Designing a minibinder against a RadC-like JAB domain

The chemical problem at this site was to cover a largely hydrophobic helical surface while accommodating the charged side chains around it. The target was a RadC-like JAB domain-containing protein from Bacteroidota.

Target sequence: MTASQTASQFKVTEVELVYRNKVHPSERVRINKSEIAYQVLKSTWNENRIGLVEEFKILLLDLRNNCLGISEIASGGMTMVSVDPALIYATALKAKANKIILAHNHPTAHLDPSEADIDLTNKLAQGGEILGLKVVEHIILSSHGYYSMADHGWIP

Starting 66-residue minibinder: MKKKNEAVYLEDGRIVMQSPEGGVSVFTKEEVDILFRAMSALSPKPITKEDFVERLLRILRQKLEQ

Binder helix 1 laid Ile34, Leu35, Ala38, Met39 and Leu42 across a target patch that included Pro85, Tyr89, Ile130 and Leu131. Binder Glu31 and Arg55 formed salt bridges with target Lys94 and Asp84, respectively, and two binder strands reached the target's N-terminal region.

However plausible, the structures and binding effects here were all computed, never measured. Each round made one or two swaps in the binder and was compared with the reference, the best design up to that point.

1. Glutamate 31, the helix 1 partner of target Lys94, was changed to aspartate. On this swap, predicted binding suffered. Asp31 held no steady contact, probably because a side chain one methylene shorter could not bring its charge close enough to the lysine.

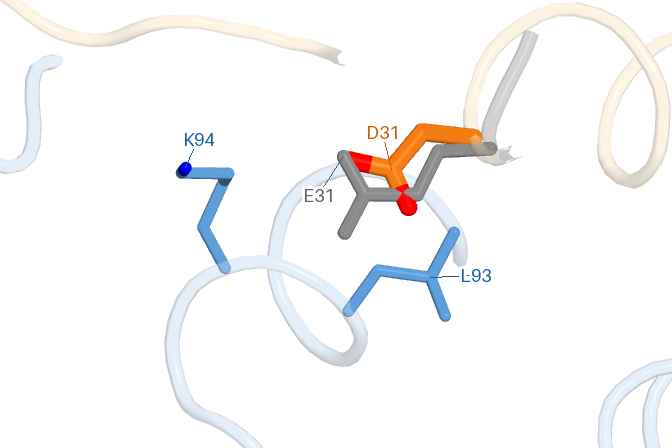
Glutamate 31 to aspartate, with the old side chain gray, the new one orange, and target Leu93 and Lys94 blue. Here and below, any dashes link polar atoms that lie close in one sampled model; some don't hold up in repeat predictions, and the text doesn't count them.

2. Glycine 22, in strand 3 with no stable target contact, became leucine. What this did, basically, was reduce modelled binding. The pose shifted, Leu22 met target Val18 and Arg20, and binder Ser25 also reached Val18. A purely greasy group may have been a poor match for this partly charged loop.

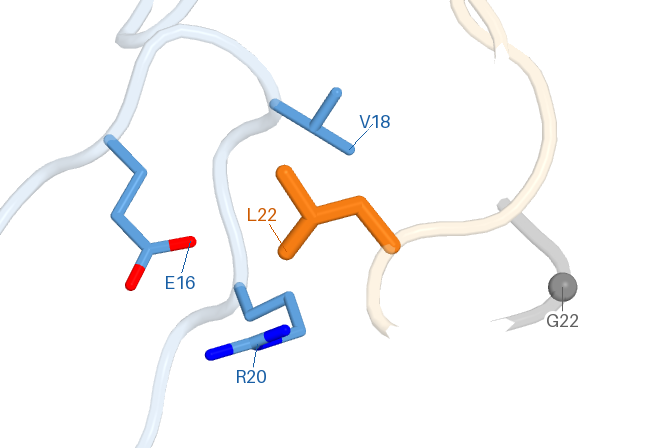
Glycine 22 to leucine near target Glu16, Val18 and Arg20, with the old binder overlaid on the new pose.

3. The binder took two swaps, glycine 23 to threonine in strand 3 and leucine 56 to valine in helix 2. Gly23 had no steady partner, and Leu56 only grazed target Ala86 and Ala90. What followed was a severe predicted impairment, with no reliable pose. Lost glycine flexibility or valine's low helix propensity could have contributed, but neither swap was tested alone.

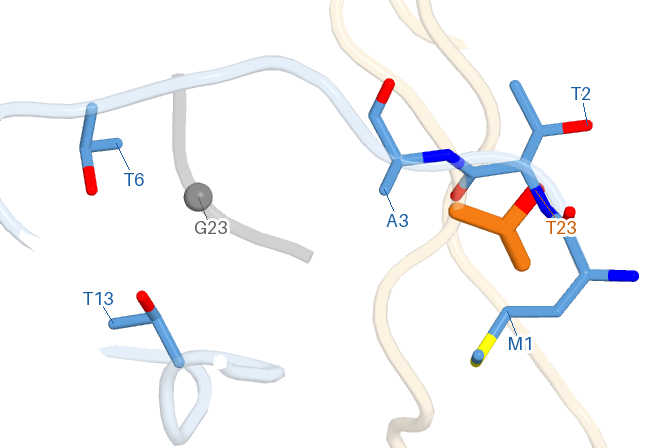
Glycine 23 to threonine, overlaid on the earlier pose, near target Thr2, Ala3, Thr6 and Thr13.

4. Valine 24 in strand 3, which rested against target Val12, became threonine. As for computed binding, it was essentially unaffected, and the reference stayed. Thr24 lost that contact while binder Leu42 picked up target Pro85, suggesting that the Val12 contact was dispensable.

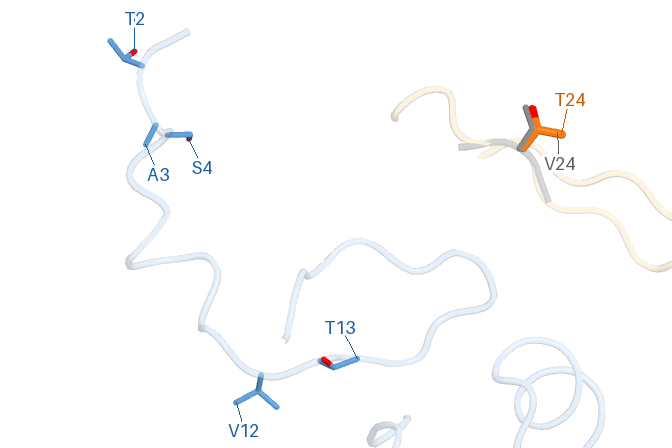
Valine 24 to threonine beside target Val12 and Thr13.

5. Leucine 42 in helix 1, lying against target Tyr89, Lys123, Gln126 and Gly127, became phenylalanine. What the swap did was cut predicted binding sharply. No trustworthy pose emerged, perhaps because the rigid ring was too bulky for the space leucine had filled.

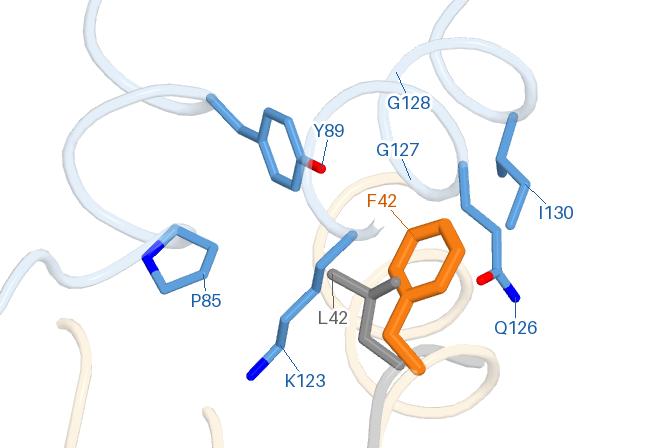
Leucine 42 to phenylalanine, overlaid on the earlier pose, among target Tyr89, Lys123, Gln126 and Gly127.

6. Helix 2 was changed by swapping lysine 63 to arginine. The lysine had touched target Leu87 and hydrogen-bonded to the backbone of target Glu72. The result was enhanced binding in the model, and this became the reference. Arg63 kept both contacts and added a backbone hydrogen bond with target Arg20. Helix 1 gained contacts with target Pro85, Tyr89 and Leu93, while binder Leu42 left target Gln126 and binder Ile59 left target Asp84. The benefit may have come from this wider repacking.

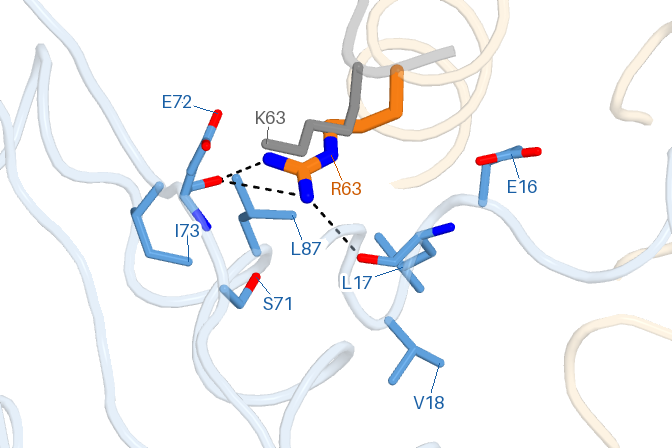
Lysine 63 to arginine near target Ser71, Glu72 and Leu87.

7. This round paired methionine 39 to tryptophan with arginine 63 to tyrosine. Met39 in helix 1 had covered target Pro85, Ala86 and Tyr89, and Arg63 had engaged target Arg20, Glu72 and Leu87. With this pair, predicted binding suffered badly. Trp39 lost Tyr89, and Tyr63 traded its partners for target Glu16 and Leu17. Either aromatic could have been the misfit.

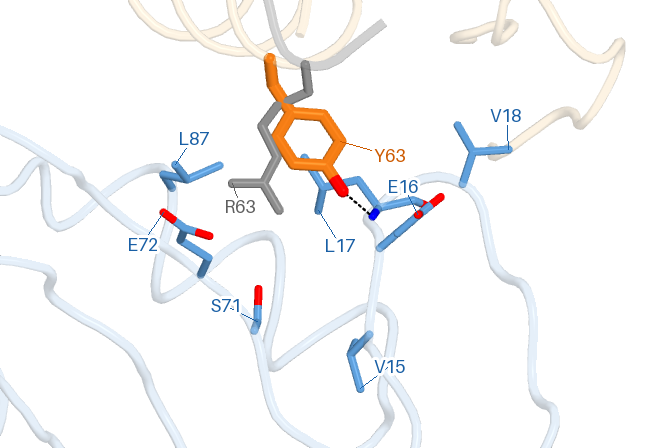
Arginine 63 to tyrosine near target Glu16, Leu17, Glu72 and Leu87.

8. Alanine 38 to leucine came with leucine 56 to isoleucine. Ala38 in helix 1 had nestled against target Tyr89, Ile130 and Leu131, while Leu56 brushed target Ala90. What these did was greatly reduce expected binding, leaving no dependable pose. Crowding at position 38 seemed plausible, although the second swap could not be excluded.

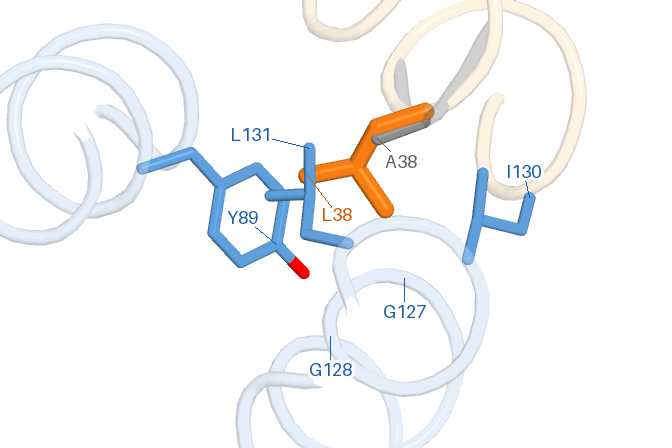
Alanine 38 to leucine, overlaid on the earlier pose, facing target Tyr89, Ile130 and Leu131.

9. The binder was changed by swapping leucine 42 to isoleucine. In the reference, Leu42 contacted target Pro85, Tyr89, Lys123 and Gly127. A predicted enhancement followed, and the swap was carried forward. In a shifted pose, Ile42 exchanged Gly127 for target Gln126, and binder Ala38 took up Gly127. The same hydrophobic volume, branched differently, apparently seated the helix better.

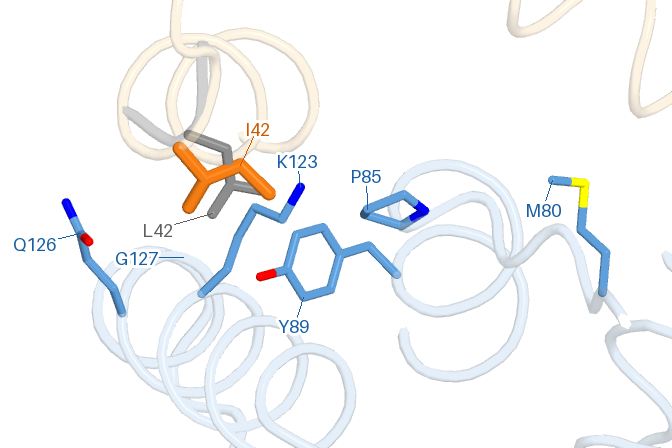
Leucine 42 to isoleucine among target Pro85, Tyr89, Lys123 and Gln126.

10. Leucine 35 to tyrosine was combined with phenylalanine 52 to tryptophan. Leu35 in helix 1 had sat among target Tyr89, Ala90, Leu93 and Leu131, whereas Phe52 in helix 2 scarcely reached target Ala86. On these swaps, computed binding suffered heavily. The binder could not be placed with confidence. Tyrosine may have been too large and polar for that patch, or tryptophan may have disturbed the binder's own packing.

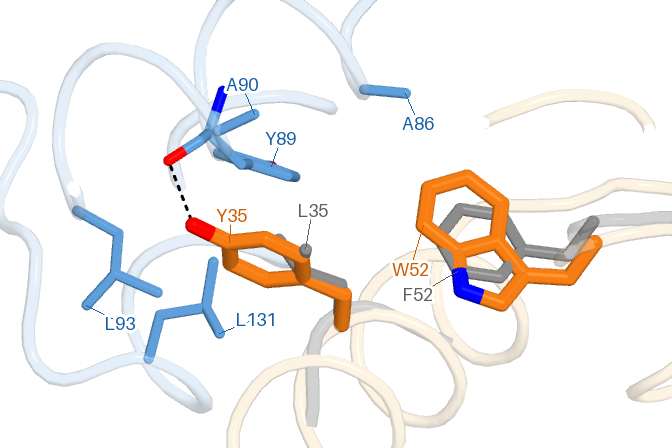
Leucine 35 to tyrosine and phenylalanine 52 to tryptophan, with target Ala86, Tyr89, Leu93 and Leu131.

11. Glycine 22 to arginine in strand 3 accompanied phenylalanine 36 to tryptophan in helix 1. Neither old residue had a lasting target contact. What the pair did was boost predicted binding, so both entered the reference. The pose shifted, with Arg22 touching target Val18 and forming a salt bridge with target Glu16, and binder Ile59 moved from target Ala86 to Asp84. Trp36 found no steady partner, making the charge pair the likelier explanation, though it was never isolated.

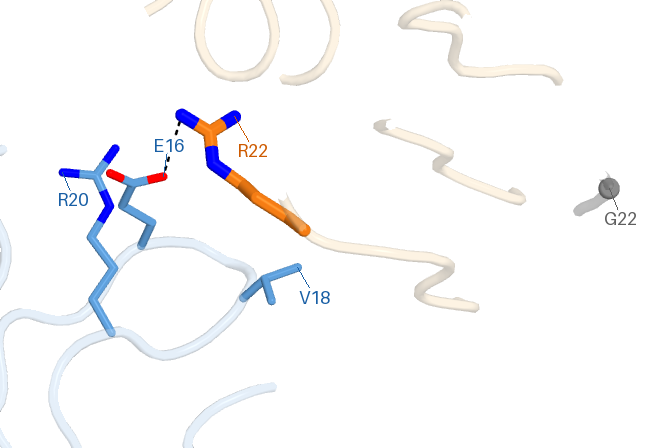
Glycine 22 to arginine near target Glu16, Val18 and Arg20, with the old binder overlaid on the new pose.

12. The next change was arginine 63 to glutamine. Arg63 by now hydrogen-bonded to the target's Ser71 and Glu72 backbone and leaned on its Leu87. What followed for modelled binding was little net effect, and arginine stayed. Gln63 kept only Leu87, which suggested that neither the charge nor those hydrogen bonds were essential.

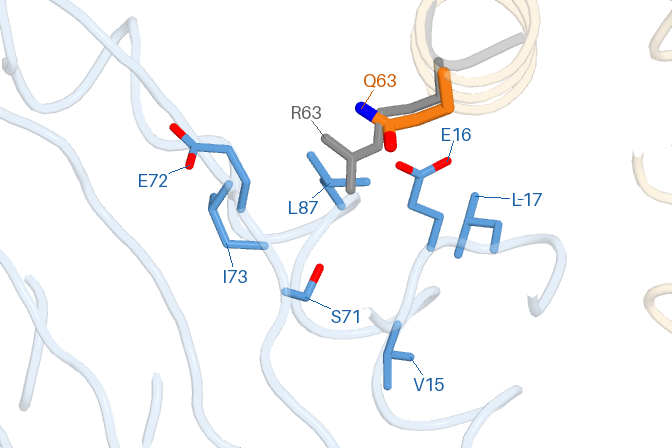
Arginine 63 to glutamine beside target Ser71, Glu72 and Leu87.

13. Alanine 41 to phenylalanine was tried with isoleucine 59 to lysine. Ala41 in helix 1 had hydrogen-bonded through its backbone to target Gln126, and Ile59 in helix 2 had touched target Asp84 and Leu87. On this combination, predicted binding suffered. Phe41 lay against target Gln126 and Ile130 without the hydrogen bond, and Lys59 retained only Asp84. Losing hydrophobic contact with Leu87 was one possible cause, and the ring's bulk another.

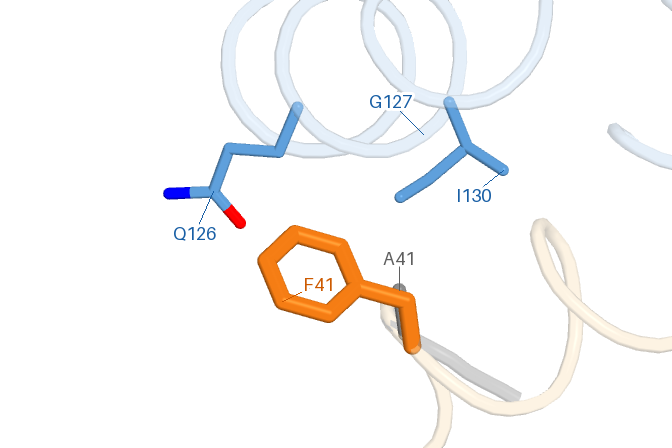
Alanine 41 to phenylalanine near target Gln126, Gly127 and Ile130.

14. Methionine 39 to valine and alanine 41 to leucine both altered helix 1. Met39 had contacted target Pro85, Ala86 and Tyr89, and Ala41 had its bond to target Gln126. What they did, basically, was leave expected binding as it was, so neither was kept. Val39 lost Pro85, while Leu41 traded the bond for packing against Gln126 and target Ile130. Losses and gains may have cancelled.

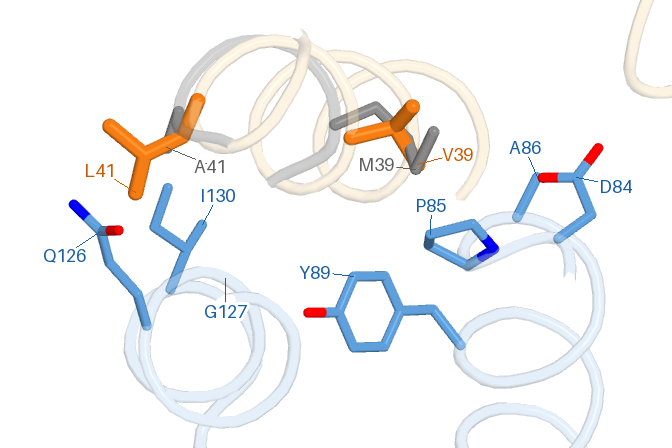
Methionine 39 to valine and alanine 41 to leucine, with target Pro85, Tyr89, Gln126 and Ile130.

15. Strand 3 was changed by swapping serine 25 to valine. The serine had only skimmed target Leu17, Val18 and Lys94. No appreciable effect on binding was predicted, and the reference stood. Val25 pressed against Val18 and Lys94, so the contacts alone did not explain the result.

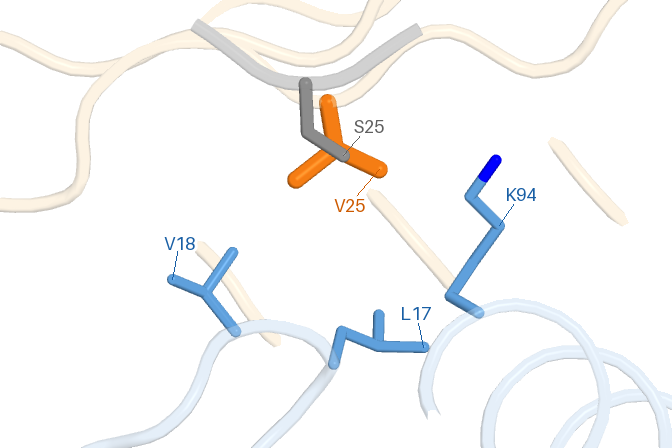
Serine 25 to valine beside target Leu17, Val18 and Lys94.

16. Leucine 56 in helix 2, just within reach of target Ala90, became phenylalanine. Here computed binding was largely unaffected, and leucine remained. Phe56 made fuller contact with Ala90, but covering so small a side chain presumably offered little.

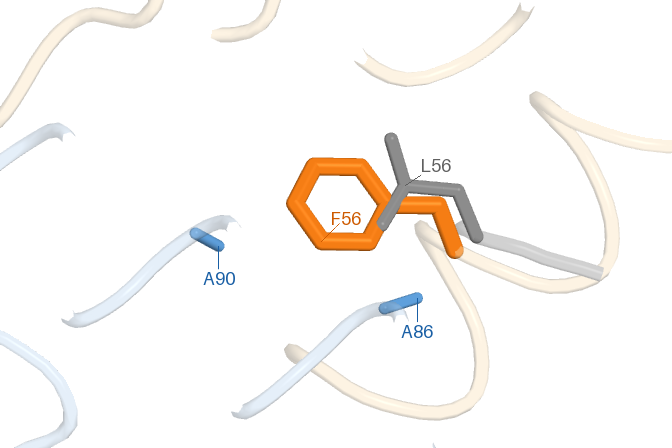
Leucine 56 to phenylalanine near target Ala86 and Ala90.

17. Isoleucine 15 in strand 2, which had no consistent target contact, became valine. What this did was leave predicted binding about where it was, and the swap was not kept. Binder Ile59 regained target Ala86, but Val15 stayed off the interface, which probably explained the tolerance.

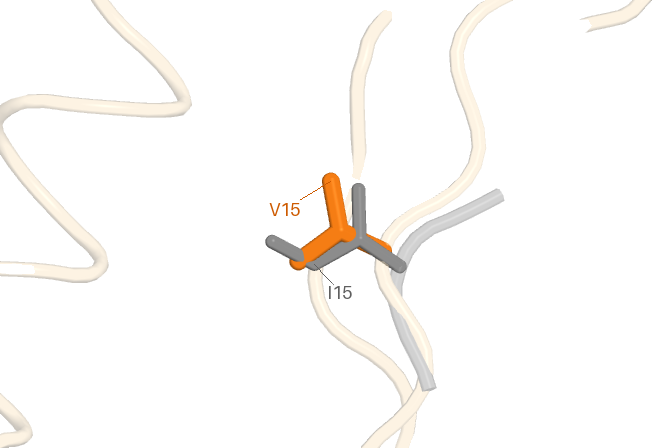
Isoleucine 15 to valine, with no target residue close enough to draw.

The best design overall carried glycine 22 to arginine, phenylalanine 36 to tryptophan, leucine 42 to isoleucine and lysine 63 to arginine. It was predicted to bind far better than the start, with a confidently modelled interface.

Final sequence: MKKKNEAVYLEDGRIVMQSPERGVSVFTKEEVDILWRAMSAISPKPITKEDFVERLLRILRQRLEQ

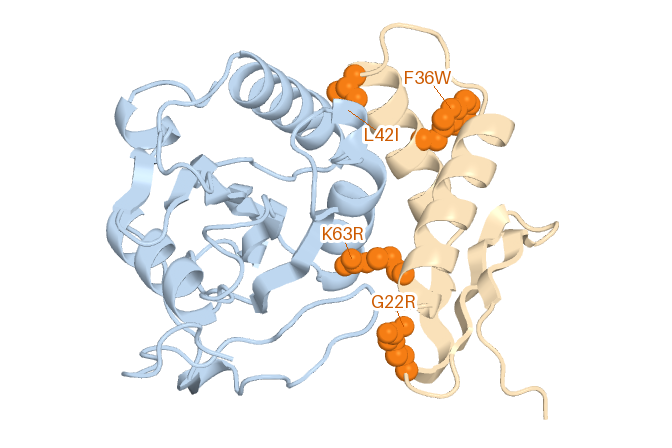
The final complex, with the target pale blue, the binder pale orange and the side chains that differ from the start as orange spheres.

The predictions favored a closely fitted, nonaromatic hydrophobic face on binder helix 1: Ile34, Leu35, a small Ala38, Met39 and Ile42, covering the patch around target Tyr89 and Leu131. Shape mattered at position 42, where isoleucine outdid leucine and phenylalanine fared far worse. On helix 2, binder Ile59 and Arg63 covered target Leu87. Arginine was preferred to lysine at 63, although glutamine later did about as well as arginine.

Around that core, the models favored charged side chains long enough to reach their partners: binder Glu31 to target Lys94, binder Arg22 to target Glu16, and the unvaried binder Arg55 to target Asp84. They argued against shortening Glu31 or placing leucine at 22. Larger residues at binder positions 35, 38 and 39 also looked risky, though that evidence came only from paired swaps, and extra hydrophobic contact at 25 or 56 brought no predicted benefit.